Minibinder designs against a Bdellovibrionales nucleotidyltransferase

The target was a nucleotidyltransferase from Bdellovibrionales, possibly a single domain of the protein.

Target sequence: MSQTLESIKNLLRDHSDALSQFKVAKLYIFGSFAKGYASEKSDIDILVEFLPDAKIGFFEFLNLQYALEDILKRKVDLVSKDGIHPALKNQILDEAVDVA

Starting binder, 94 residues: HLSRRDREREIRFRIGAEKLYKLLKSKRIHVTPEQFFLLTFILFEYDEADTEREKRRAYDKLMKVVKSLSPDSRRKMRRIARRHGMKDYAEEEQ

The predicted pose of the binder on its target:
């Protein structure tokens, strides 16, 4: 069965306890899944916002990406809110769908 | 023969290296064994840095290794660093 935006949101909500250990404040879906173009081969684009006091290292960020891939059974292209390319910031924030 | 602290650091390094290798393979980023070791060590140094000066030093080392990669791998590595939110110290100096 192909994944849909709603099925991805449900999976992420069902695993919210596991994700909280990564100091995640908010998750958003953007890109092809948020816009409705996703194919069977599409990666899931996820935007993460961490809690204000979080000090997330490179390897902790990578661990979160792999945890999301394990939950969703698909490759995830994770981006930090602070890591959005300035030229794309308005576009991504406009299309982003809040998971919670 | 290793101390408890040294064993714990070695385990953390191995775990990090495995995860970095998986990332590089999935993005088709080609590195030599020496470059891979340096990237792992430098990213670990970056994570453990306590001051902005230490983070900048690790970032500078990282960019030297990235500059030695093929143009395609270099572009991919720069994108990975940006998506993490890693501060671009070169941009601040302009």
């Amino acid at each position: 069965m192909s994944q849909t935006l709603e099925s991805i949101k449900n999976l992420l909500r069902d695993h919210s306890d596991a994700l909280s250990q990564f100091k995640v404040a908010k998750l958003y879906i953007f890109g092809s899944f948020a816009k409705g173009y996703a194919s069977e081969k599409s990666d899931i684009d996820i935007l993460v916002e961490f809690l204000p006091d979080a000090k997330i290292g490179f390897f902790e960020f990578l661990n979160l990406q792999y945890a999301l891939e394990d939950i969703l059974k698909r490759k995830v292209d994770l981006v930090s809110k602070d890591g959005i390319h300035p030229a794309l910031k308005n576009q991504i924030l406009d299309e982003a769908v809040d998971v919670a | 023969h290793l101390s408890r602290r040294d064993r714990e650091r070695e385990i953390r390094f191995r775990i990090g290296a495995e995860k970095l290798y998986k990332l590089l393979k999935s993005k088709r980023i080609h590195v030599t064994p020496e470059q891979f070791f340096l990237l792992t060590f430098i990213l670990f140094e970056y994570d453990e840095a306590d001051t902005e000066r230490e983070k900048r030093r690790a970032y500078d080392k990282l960019m030297k290794v990235v500059k030695s990669l093929s143009p395609d791998s270099r572009r991919k590595m720069r994108r990975i660093a940006r998506r993490h939110g890693m501060k671009d110290y070169a941009e601040e100096e302009q």

The site covered a target helix bearing F58, F59, F61, L62, N63, Y66 and E69, the preceding loop at I56 and G57, and a strand and loop running from D77 to H85. The binder met it with helices 1, 2 and 4. All structures and binding effects here came from computation, and none was measured.

With K19R included in helix 1, the binder was predicted to track the starting design closely. Arginine, also long and positive, kept lysine's packing on target L62, N63 and Y66 and its hydrogen bonds to the latter two. The edit was not kept.

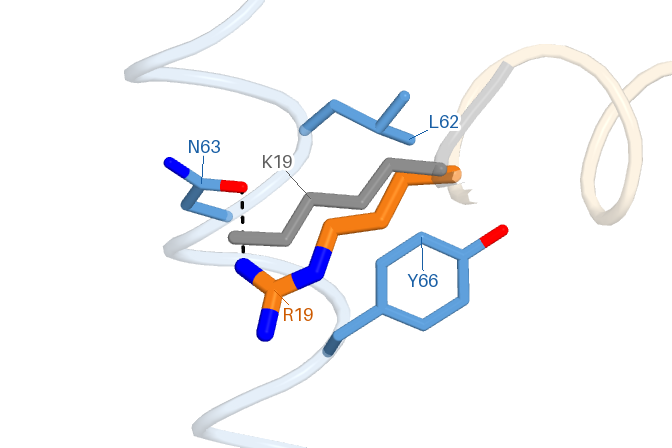
K19R beside target L62, N63 and Y66, with the old side chain gray, the new one orange and target residues blue. Dashes in these pictures mark polar contacts in a single prediction; a bond that most other predictions lack is treated as absent in the text.

When the binder underwent L23I in helix 1, its complex was predicted to form less readily. Isoleucine still touched target L62 and a salt bridge appeared elsewhere, but binder L20 lost target F58 and binder F44 lost target F59. Branching close to the backbone may have shifted the fit. Leucine stayed.

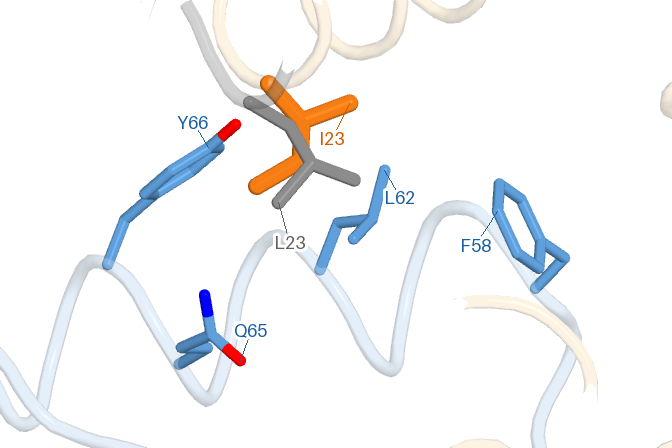
L23I with target F58, L62, Q65 and Y66.

Following R82L in helix 4, predicted binding was about the same. Leucine lay against target H85 as arginine had and also reached target G83, while binder M86 picked up target F58. The positive charge appeared dispensable, but the edit was not adopted.

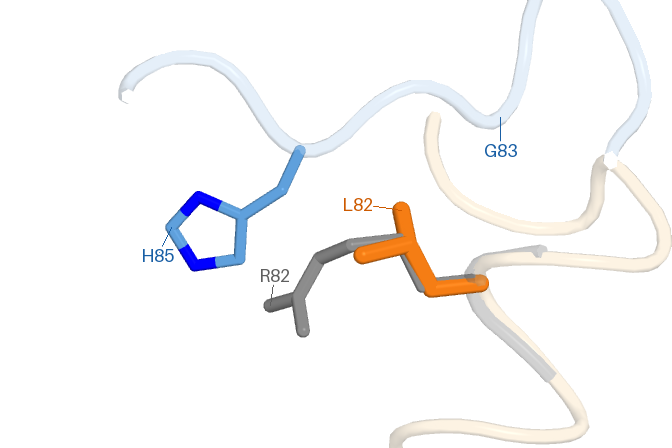
R82L with target G83 and H85.

Carrying F44K in helix 2, the binder was expected to keep pace with the starting design. Lysine still rested on target F59, presumably through its hydrocarbon stem, so an aromatic ring seemed unnecessary there. The edit was left out.

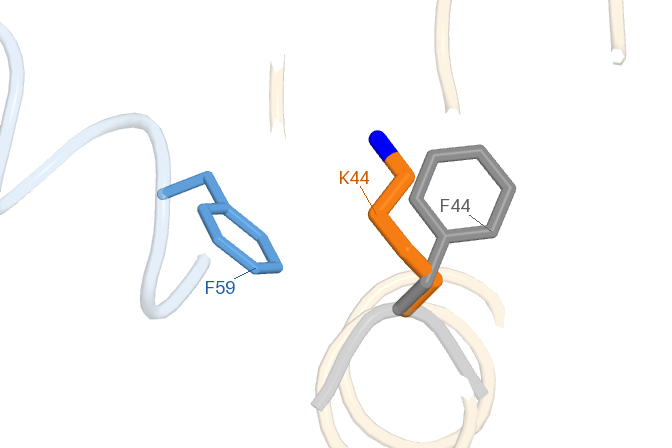
F44K with target F59.

Once the binder took G16Y in helix 1, the complex was predicted to form far less readily. Glycine had only grazed target F59, and the tyrosine variant could not be placed reliably on the target. There was probably no room for a large ring, and glycine was retained.

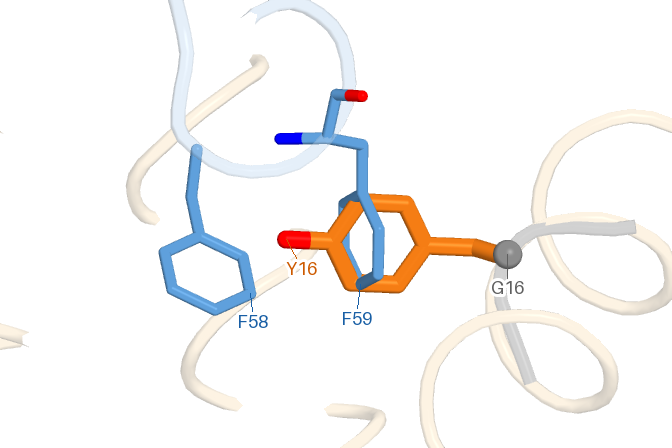
G16Y overlaid on the earlier pose, with target F58 and F59.

After R82P and H84F, both in helix 4, computed binding was greatly reduced. Proline gave up target H85 and only brushed target G83. Phenylalanine packed on target F58, F61 and L62 but lacked histidine's hydrogen bonds to the backbone of target I56, G57 and F58. Binder I80 also lost target F58. Proline could have distorted the helix, though this design did not separate the edits. Both were dropped.

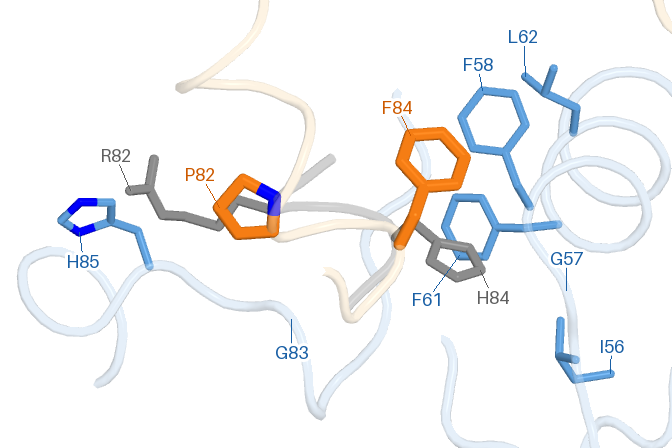
R82P and H84F with target I56, G57, F58, F61, L62, G83 and H85.

With R82T in place, the binder was predicted to perform much like the starting design. Threonine lost target H85 and hardly reached target G83, suggesting that the H85 contact contributed little. The edit was not carried forward.

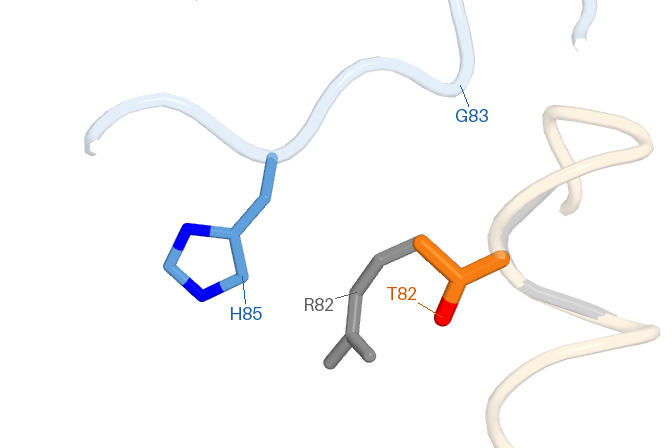
R82T with target G83 and H85.

When G16I in helix 1 was combined with F44Y in helix 2, the complex was expected to form less readily. Isoleucine now pressed on target F59, tyrosine had no lasting target contact, and the binder sat in a different pose. Added bulk at position 16 may have pushed it aside, but either edit could have contributed. Neither was kept.

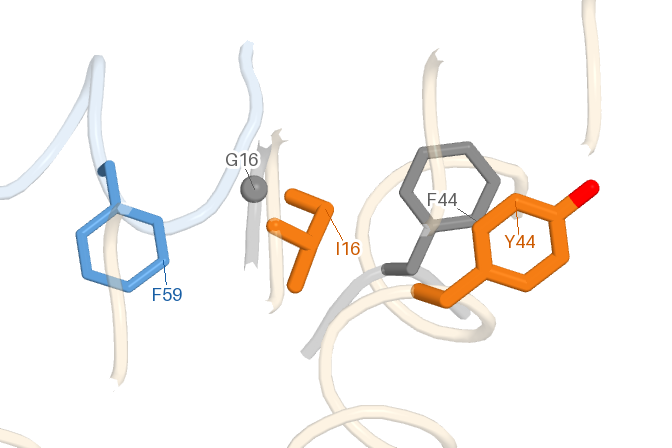
G16I and F44Y near target F59, with the old binder laid onto the new pose.

Following L23W in helix 1 and R83V in helix 4, predicted binding fell sharply. Tryptophan touched target F58 as well as L62. Valine kept the packing on target V79 and the backbone hydrogen bond with target S80, but lost arginine's salt bridge to target D77. Binder H84 also came away from target G57. Crowding by tryptophan or valine's poor fit to a helix might explain the fall. The pair was discarded.

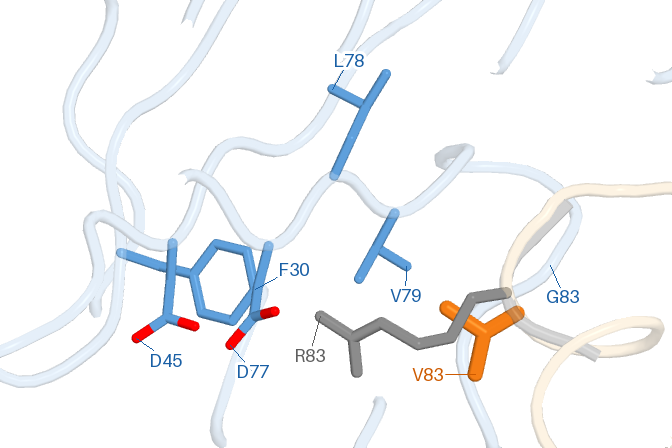
R83V with target F30, D45, D77, L78, V79 and G83.

With D47K in helix 2 and I80V in helix 4, the binder was predicted to underperform the starting design by a wide margin. No dependable pose emerged. Aspartate had hydrogen bonded to the backbone of target F58 and F59, where a helix begins and exposed amide groups suit a negative acceptor. Lysine could not fill that role, and valine offered less bulk where isoleucine had met target F58. Neither edit was taken up.

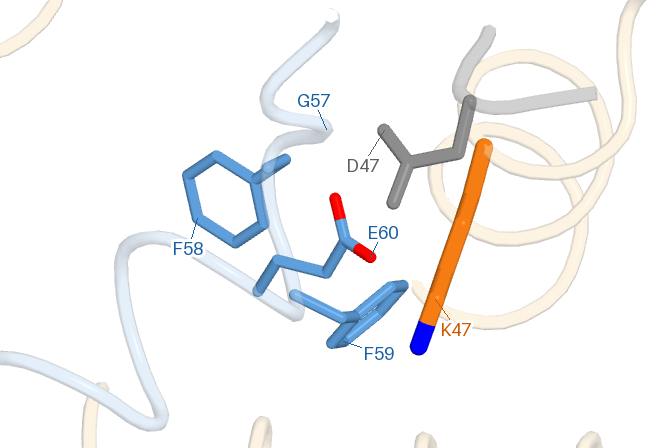
D47K overlaid on the earlier pose, with target G57, F58, F59 and E60.

When the binder received K27A in helix 1 and F44L in helix 2, the complex was computed to form about as readily. Alanine gave up a faint contact with target D77, and leucine held on to target F59. Binder K19 gained target F59, and binder L23 and M86 gained target F58, with no clear net benefit. The starting design remained the best design so far.

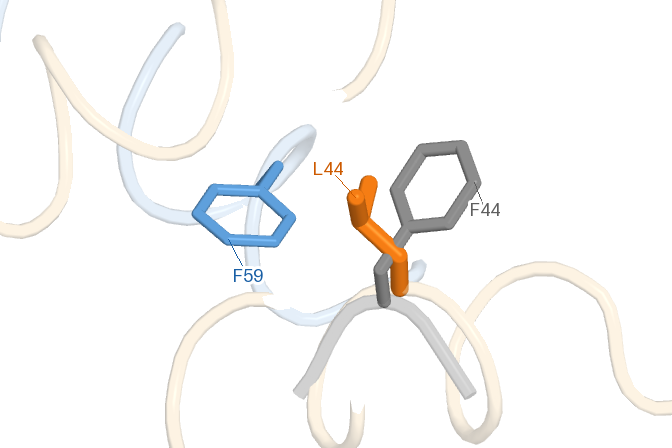
F44L with target F59.

After K22R in helix 1 and R83A in helix 4, predicted binding was enhanced. Arginine 22 stayed against target Y66 and added a salt bridge to target E69. Alanine lost the bridge to target D77 but kept the contact with target V79 and the backbone bond with target S80. The new charge pair may have helped, as may a small, helix-friendly residue next to the target strand, but neither edit was tested alone. Both were carried forward in the new best design so far.

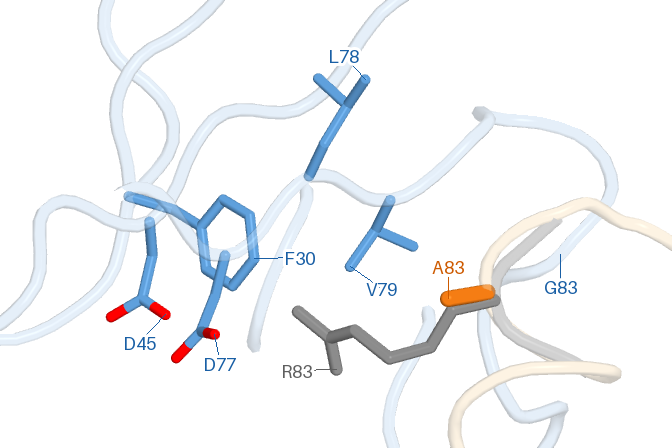
R83A with target F30, D45, D77, L78, V79 and G83.

With K19Y in helix 1 and R82F in helix 4 added, the binder was expected to fall well behind the best design so far. Tyrosine kept lysine's contacts with target N63 and Y66 and added L62, while phenylalanine still met target H85. Binder L20 lost target F58, but these small changes did not explain so large a drop. Both edits were set aside.

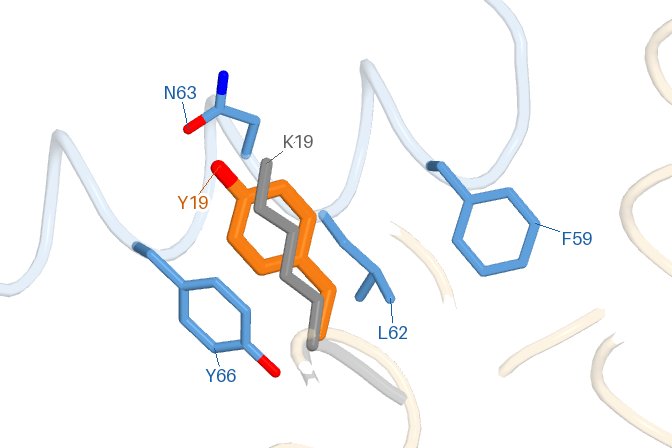
K19Y with target F59, L62, N63 and Y66.

When the binder underwent D47V in helix 2 and G85L in the loop after helix 4, the complex was predicted to form much less readily. The variant had no well-defined pose. Valine could not accept aspartate's hydrogen bonds from the target backbone, and leucine added bulk where glycine had skimmed target S80, D82 and G83. Either could have been responsible, and neither was kept.

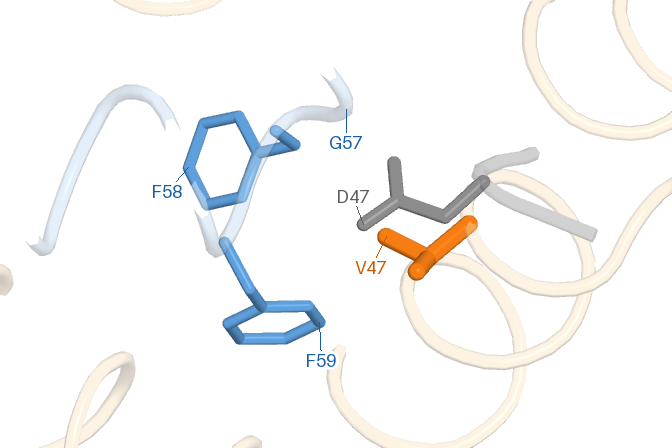
D47V overlaid on the earlier pose, with target G57, F58 and F59.

Following F44L alone, computed binding was essentially unaltered. Leucine covered target F59 in place of phenylalanine, although binder L20 slipped off target F58. Position 44 again seemed tolerant, and the best design so far stood.

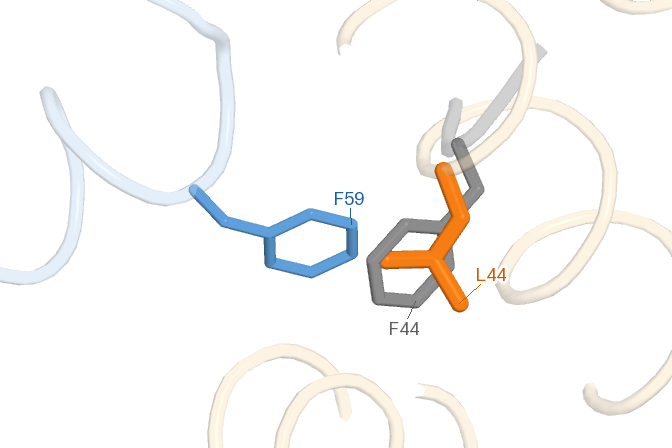
F44L with target F59.

With D47L in helix 2 and A83M in helix 4 included, the binder was predicted to trail the best design so far by a long way. Its placement was uncertain. Leucine removed the acceptor facing the backbone of target F58 and F59, and methionine lengthened the side chain beside target V79. Losing aspartate was the likelier cause, since even arginine had fitted at position 83. Both edits were dropped.

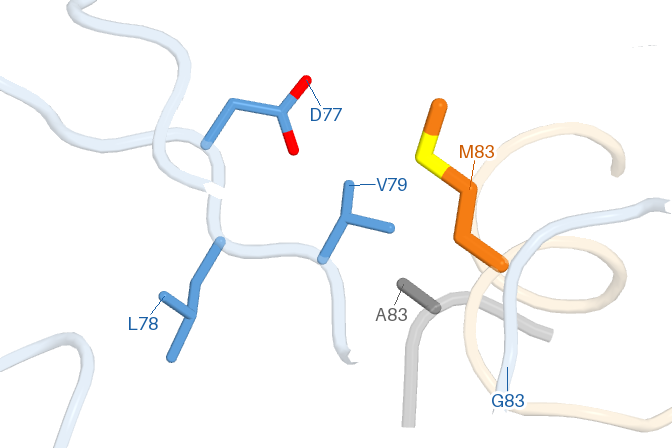
A83M with target D77, L78, V79 and G83.

When the binder took H84F alone in helix 4, the complex was predicted to form more readily. Phenylalanine gave up histidine's hydrogen bonds to the target backbone but still packed on target G57, F58 and F61. A nonpolar ring probably suited this aromatic patch better. That pointed to proline as the trouble in the earlier pairing with R82P, although K22R and R83A had been absent then. The edit was kept.

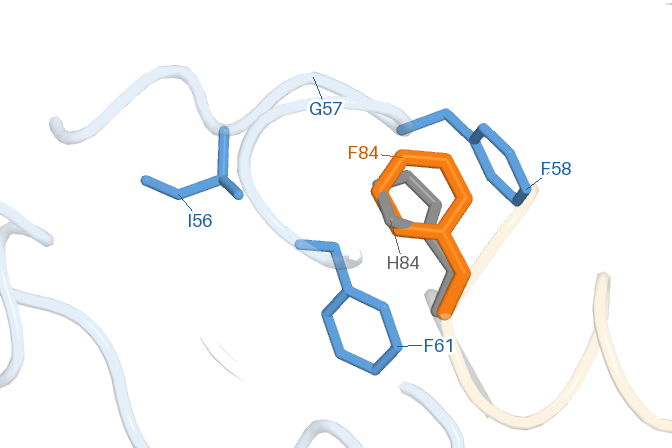
H84F with target I56, G57, F58 and F61.

The best design overall carried K22R, R83A and H84F and was predicted to bind far better than the start. Its interface was modelled with confidence and included a salt bridge from binder K27 to target D77.

Final sequence: HLSRRDREREIRFRIGAEKLYRLLKSKRIHVTPEQFFLLTFILFEYDEADTEREKRRAYDKLMKVVKSLSPDSRRKMRRIARAFGMKDYAEEEQ

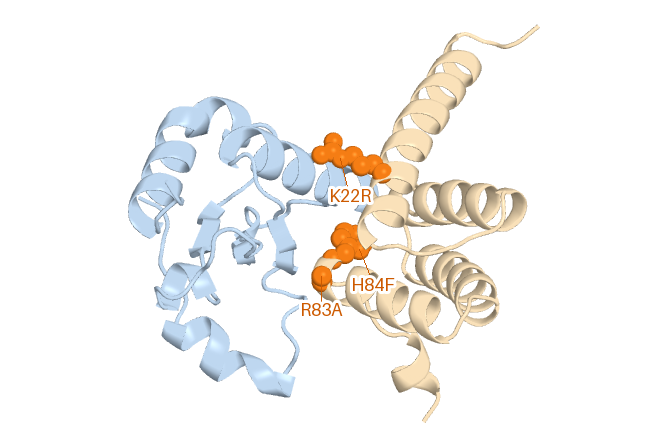
The final complex, with the target pale blue, the binder pale orange and the side chains that differ from the start as orange spheres.

The predictions favored nonpolar cover around target F58, F59, F61 and L62, supplied by binder L20, L23, L43, I80 and F84. They also favored aspartate at binder position 47, facing the start of the target helix. Every design that replaced it lost a reliable pose, though each carried a second edit. Lysine or arginine suited binder position 19 near target N63 and Y66, and arginine at 22, bridging to target E69, was favored together with alanine at 83 beside target V79.

Binder position 44 tolerated lysine or leucine, and position 82 leucine or threonine. The predictions argued against bulk at binder position 16 and isoleucine at 23. Proline or phenylalanine at 82, tyrosine at 19, tryptophan at 23 and leucine at 85 also looked risky, but the evidence for those came only from paired edits.